A tyrosine lies on one strand of this site, with a second strand rich in leucine and isoleucine nearby and a helix running toward the end of the chain. These features belong to a BFN domain-containing protein from Katanobacteria, and the sequence may cover just one domain of it.

Target: MFKFNFIYIPTNYNRVFECDLILIKHNSCDSKTTHTLYFYCKKENYLITIESTSILIETLIENNDKTEYGLYLSISFLIKYFKAKISKIIILNCSCCQIYIEHKFKQFQIHIALEDALILAKLDNCKMYMTENIISDFGIKITKELLEKALNSSD

Starting minibinder, 80 residues: MKKFSNREIAIAFIAAADAVQSDGGSIEEVKEQLQPFIDAVDDKELKKIMEKFFRRILKKYKKKGGKKKKKKSKIKIYIV

Structure prediction before any mutation:
């Protein structure tokens, strides 16, 4: 059962950083599946990981012959039919995102689960952002020195 | 379809290498999952460095007499 909350939240864009989902690790053990999502914030050179146990992550990986896209395709179609668009998503924490919808020069946002937001972002090719708090709490700074040490360490 | 820079590919490669080493798996799985990152890089110097690192992983990955073997777990890495 989905819960939808429509609230207007003022955006502080100085507190968000553009990121990309660059890699998904799939782990299957004893019929239990987990995914590790790797996000990269290239302007600040942070790598952020988020764990998910949702089967929805497999929609991001697999070909589109799965029916799970049906609802998301319908949502994307309805937004476009009403002449709106998803302008961006903002990842607020490990489980929750805001999707920003733009219509006639107005914006509003909807809170939505992380996995749902990722699927919609893939379908609509919208930009993704993370709040500064996630980067500060869970980010690993990838410096040139760290990358060189990892690639060139001699034993 | 997003194109990644050589730096982004190298970062993903290191993350993938860490993921496959920490969870175990066959040497064939490691080769299958890591080689695509090396192939995707178009900087010859970086490619050589990644190949050197890759070979070092393979050497460390060889089994030392009757390894502790745990329950079957499957790890797959997907480049997005």
């Amino acid at each position: 059962m989905f819960k939808f909350n429509f609230i207007y939240i003022p955006t502080n864009y100085n507190r968000v950083f553009e990121c990309d989902l660059i890699l998904i690790k799939h782990n299957s053990c004893d019929s239990k599946t987990t995914h590790t999502l790797y996000f990269y914030c290239k302007k600040e050179n942070y790598l952020i990981t988020i764990e998910s146990t949702s089967i929805l992550i497999e929609t991001l990986i697999e070909n589109n012959d799965k029916t799970e896209y049906g609802l998301y395709l319908s949502i994307s179609f309805l937004i476009k039919y009403f002449k709106a668009k998803i302008s961006k998503i903002i990842i607020l924490n490990c489980s929750c995102c805001q999707i920003y919808i733009e219509h006639k020069f107005k914006q509003f946002q909807i809170h939505i689960a992380l996995e749902d937001a990722l699927i919609l972002a893939k379908l609509d090719n919208c930009k993704m952002y993370m709040t500064e708090n996630i980067i500060s709490d869970f980010g690993i700074k990838i410096t040139k020195e760290l990358l060189e040490k990892a690639l060139n360490s001699s034993d | 379809m997003k194109k990644f820079s050589n730096r982004e590919i190298a970062i993903a490669f290191i993350a993938a290498a860490d993921a496959v080493q920490s969870d175990g798996g066959s040497i064939e799985e490691v080769k299958e999952q890591l080689q695509p990152f090396i192939d995707a890089v178009d900087d010859k110097e970086l490619k050589k460095i990644m190949e050197k690192f890759f070979r070092r992983i393979l050497k460390k990955y060889k089994k030392k007499g009757g390894k502790k073997k745990k329950k079957k777990s499957k790890i797959k890495i997907y480049i997005v």

Nothing here is measured: every structure and every effect on binding comes from a model. The starting design cannot be placed reliably on the target. Each trial edits the binder and is compared with the reference, the best design so far, which stays in place unless a trial improves on it.

Trial 1, D23N+F37L, brings a predicted loss. It removes a charge from the binder's first helix and an aromatic ring from its second. Neither design docks convincingly, so contacts offer no explanation.

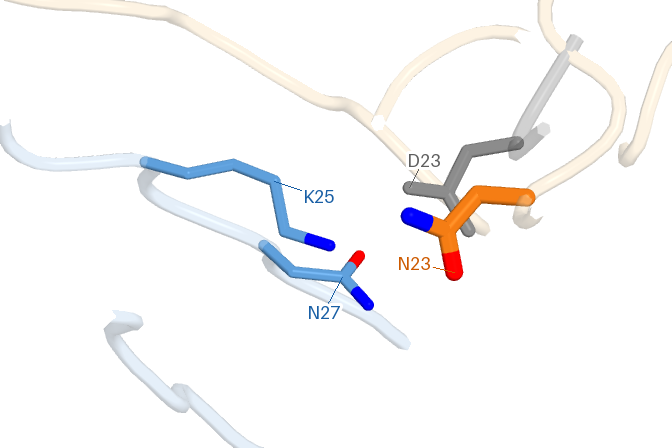
D23N near target K25 and N27, with the old side chain gray, the new one orange and target residues blue. Here and below, any dashes link polar atoms that lie close in one sampled model; the text counts only contacts that most of the models share.

With R7W+K76N in trial 2, predicted binding is reduced. The first helix and the binder's strand each give up a positive charge, but the placement remains too uncertain to interpret.

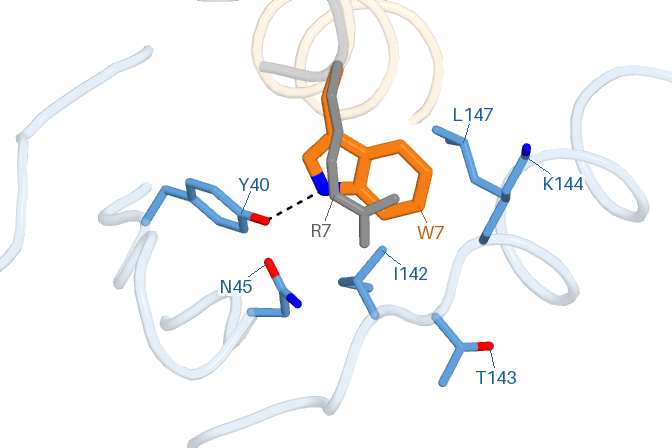
R7W near target Y40, I142 and L147.

Trial 3 tests A19M+I49F, for a predicted loss. Larger hydrophobic side chains in the first and third helices still yield no dependable interface.

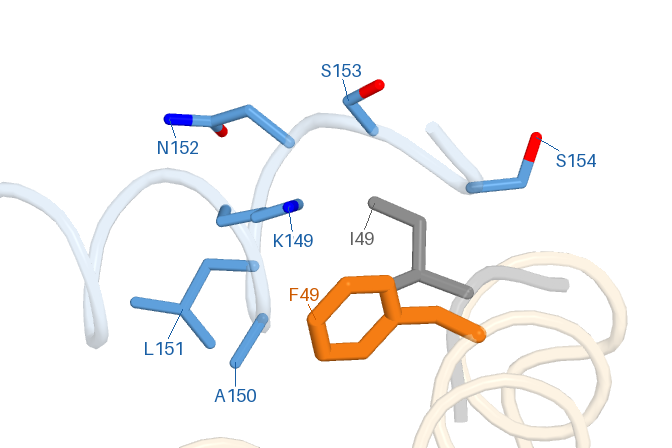
I49F near target A150, L151 and N152.

In trial 4, I49Q+V80Q improves predicted binding and becomes the reference. A defined pose emerges. Q49, in the third helix, grazes target L151 and N152. The terminal Q80 rests against target L21, I22 and I24 and makes a backbone hydrogen bond with I22. Glutamine offers a nonpolar stem with a polar tip, which may suit partly exposed positions, though the two edits cannot be credited separately.

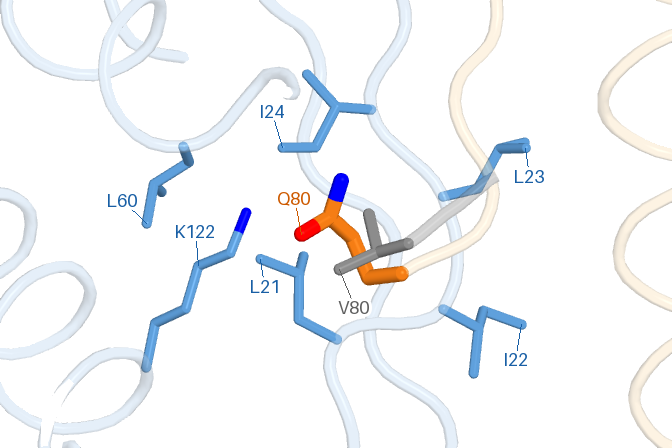
V80Q beside target L21, I22 and I24.

Q49H+Q80M, in trial 5, gives a predicted loss. Both amides are removed, and the pose holding Q49 by the target helix and Q80 on the target strand becomes uncertain. Either glutamine, or both, may matter.

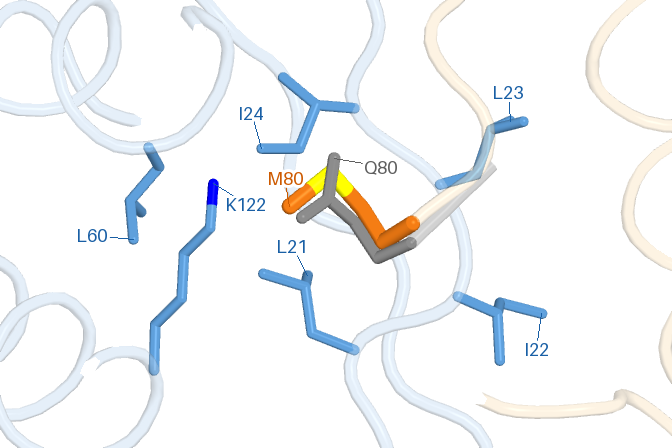
Q80M beside target L21, I22 and I24.

Trial 6, R56L+Y78F, sharply reduces predicted binding. In the reference, R56 hydrogen-bonds from the third helix to the backbone of target L151 and S153, while Y78 pairs its backbone with target I24 and leans on I61. The variant has no reliable pose. Leucine cannot reproduce the arginine's bonds, a plausible cause, although the missing tyrosine hydroxyl may also count.

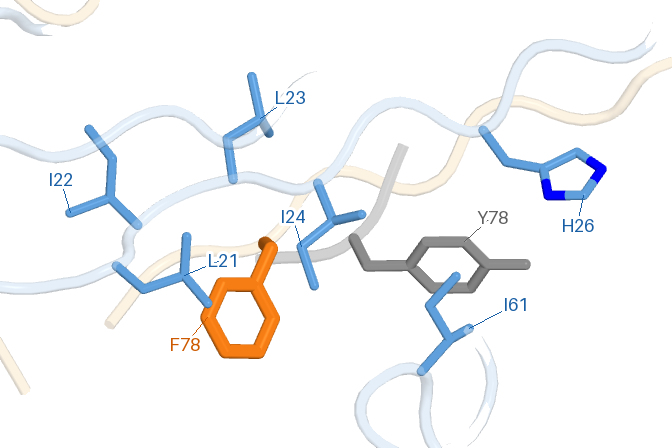
Y78F near target I24 and I61, with the variant laid onto the earlier pose.

For trial 7, I14V+F53K, the result is a predicted gain and a new reference. Both positions keep their packing against target A150 and L151, and K53 adds hydrogen bonds to the backbone of target A150 and S153. Lysine probably suits this spot because its stem covers nonpolar surface while its amine reaches carbonyls near the helix end; the share owed to V14 is unknown. Elsewhere, Q49 gains a hydrogen bond to target E148, and Q80 loses its backbone bond to target I22.

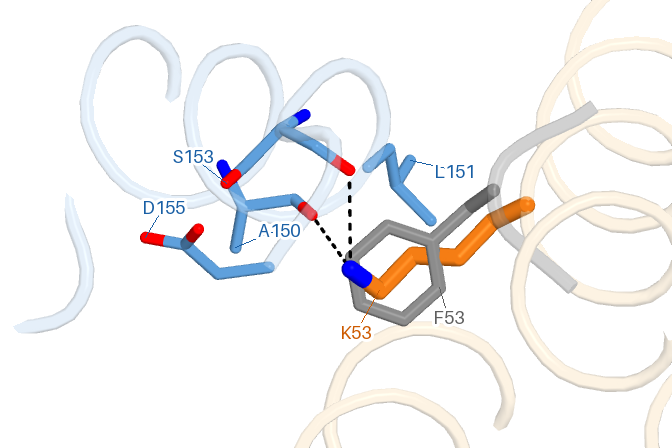
F53K beside target A150, L151 and S153.

Trial 8 introduces F4I+I77L, and predicted binding is improved, making this the reference. I4, in the opening loop, touches target D20 and I22 as the phenylalanine did. On the binder's strand, L77 keeps the contact with target L23 and adds K25. Binder E8 and I11 also settle against target I22, while A19 and K76 lose some packing. The first helix may simply sit better on the target strand.

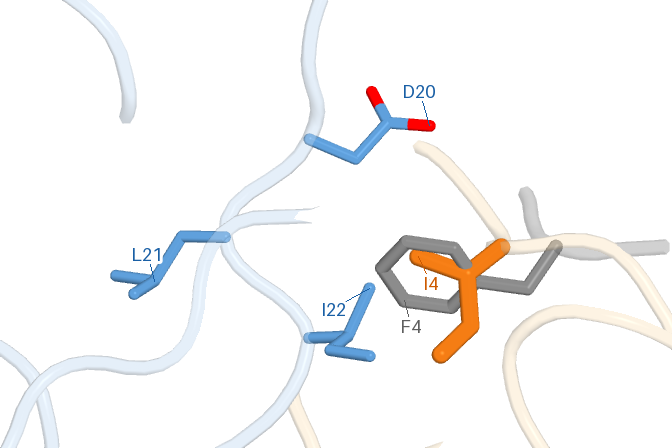
F4I beside target D20, L21 and I22.

A10E+K76R, in trial 9, produces a large predicted loss. A10 had packed from the first helix against target L147, and K76 had paired its backbone with target H26; now no clear pose remains. A charge beside leucine could be costly, but the pair does not reveal which edit is responsible.

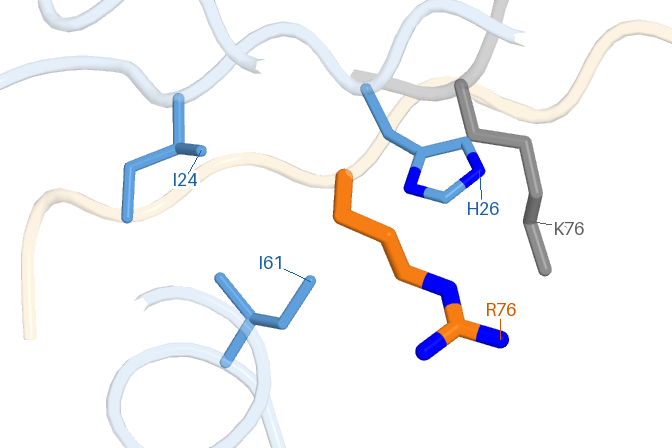
K76R near target I24, H26 and I61, with the variant laid onto the earlier pose.

Trial 10 combines A10E+L58I, and predicted binding is greatly reduced. The pose is again unresolved. L58, in the third helix, has no lasting target contact, so any effect of its β-branched replacement presumably acts through the binder's fold.

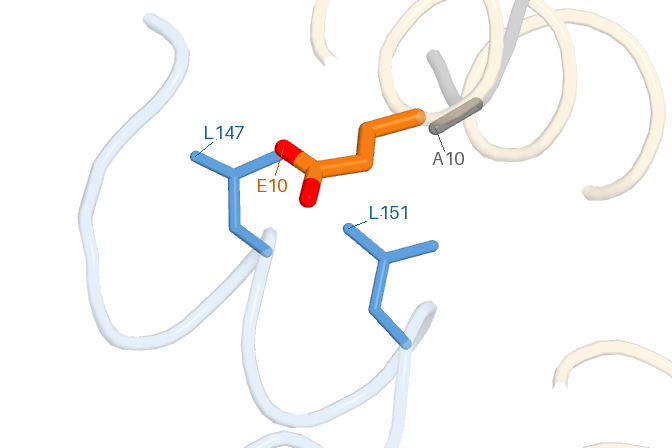
A10E near target L147 and L151.

In trial 11, A10E+G25S leads to a large predicted loss. E10 lies against target L147 and L151, and loop position 25 stays clear of the target. The binder shifts, breaking hydrogen bonds from its R7, Q49 and R56 to target I142, E148 and N152 respectively. The longer side chain or a less flexible loop might displace it.

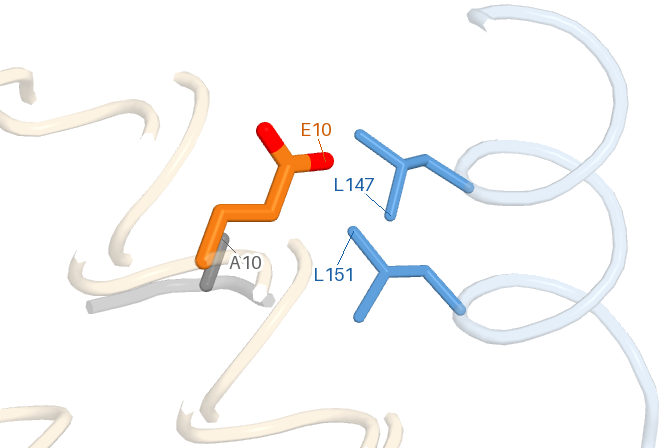
A10E beside target L147 and L151.

Trial 12, I4L+A10E, leaves predicted binding essentially unchanged. L4 keeps target I22 but loses D20, and E10 again touches target L147 and L151. The bonds from R7 to target I142 and from Q49 to target E148 disappear. Glutamate at position 10 can therefore be tolerated, and the preceding losses probably depend in part on its companion edits.

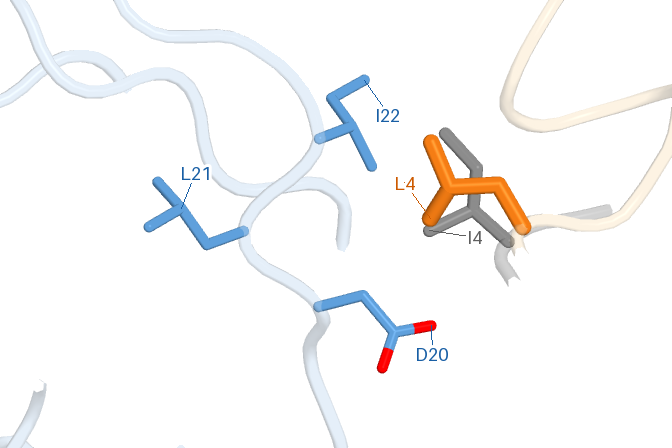
I4L beside target D20, L21 and I22.

A10L+G25N makes trial 13 a predicted loss. L10 extends the alanine's contact with target L147 to L151, while N25 makes no persistent contact. Binder I75 gains target N27, but R7 loses its bond to target I142, and E8 leaves target D20 and K42. Extra hydrophobic contact is not enough here, and replacing the loop glycine may carry its own cost.

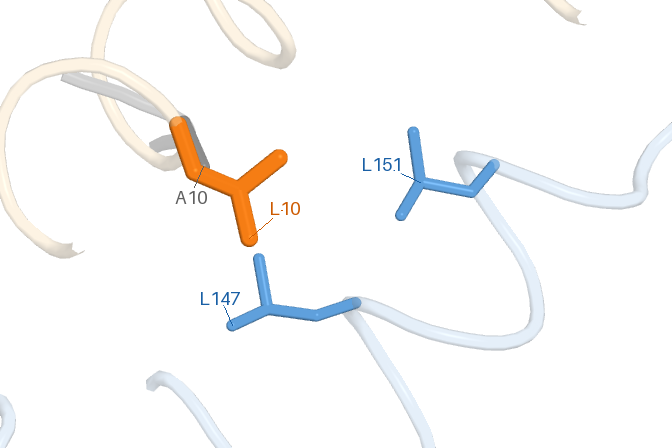
A10L beside target L147 and L151.

Predicted binding with Q49K+Q80D, trial 14, is reduced. K49 forms a salt bridge with target E148 in place of the glutamine's hydrogen bonds to E148 and N152. D80 lets go of target L21 through I24, where Q80 had packed and regained its backbone bond. Binder I4 and I11 also leave target I22. New contacts, including a salt bridge from binder D23 to target K25, apparently do not compensate. A short, charged aspartate seems ill matched to this hydrophobic stretch.

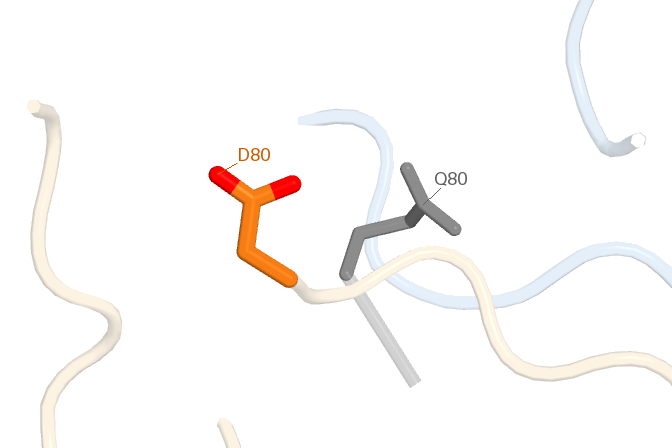
Q80D, with the old binder laid onto the new pose and no target residue close enough to draw.

Trial 15 applies E8D+K53Q, with a large predicted loss. Despite the like charge of target D20, E8 had packed against it and against I22, Y40 and K42. K53 had bonded to the backbone of target A150. Both replacements are shorter, and lost reach may explain why the pose becomes indeterminate.

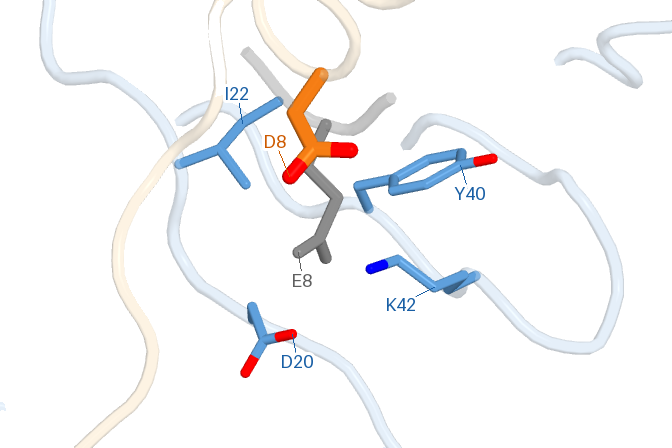
E8D near target D20, I22, Y40 and K42.

With A12L+K60Y in trial 16, predicted binding is heavily reduced. A12 had rested on target I22, while K60, in the third helix, bonded to the backbone of target S154 and formed a salt bridge with D155. No firm pose survives. Leucine may crowd the first contact, and tyrosine cannot supply the charge for the second.

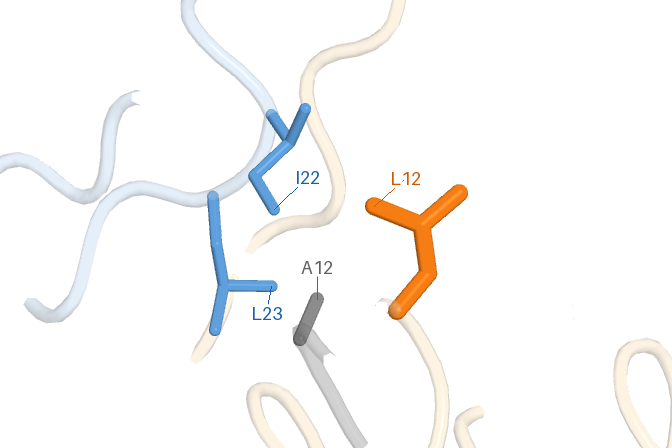
A12L near target I22 and L23.

Trial 17, R7T+Q21R, leaves predicted binding about level. T7 merely brushes target L147, giving up the arginine's hydrogen bonds to target Y40 and the I142 backbone. R21 only grazes target D155, as Q21 did, and R56 loses its bond to target N152. The contacts do not explain this tolerance, but they suggest that R7's bonds are dispensable.

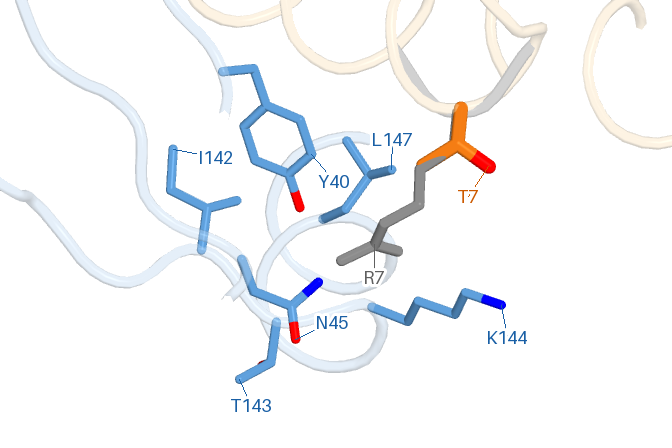
R7T near target Y40, I142 and L147.

The best design is that of trial 8, carrying F4I+I14V+I49Q+F53K+I77L+V80Q. Its predicted binding is greatly improved over the start, and its interface is modelled with confidence.

Final sequence: MKKISNREIAIAFVAAADAVQSDGGSIEEVKEQLQPFIDAVDDKELKKQMEKKFRRILKKYKKKGGKKKKKKSKIKLYIQ

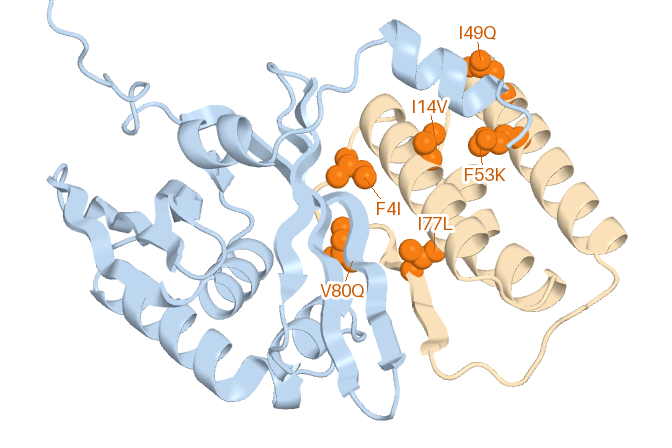
The final complex, with the target pale blue, the binder pale orange and side chains that differ from the start as orange spheres.

The predictions favor a binder that holds both a strand and a helix of this target. Along the strand, binder K72, K74, K76, Y78 and Q80 pair their backbones with target D30, S28, H26, I24 and I22, and L77 covers target L23 and K25. The first helix and its preceding loop supply small or aliphatic side chains: I4, I11 and A12 on target I22, and A10 and V14 on target L147, A150 and L151.

At the end of the target helix, the predictions favor long hydrogen-bond donors. Binder Q49 meets target E148 and N152, K53 and R56 reach backbone groups, and K60 pairs with target D155. They argue against removing those donors, replacing Q80, shortening E8, enlarging A12 or disturbing binder G25, and extra bulk at position 10 shows no benefit. Because every edit comes paired with another, each preference for a single position remains an inference.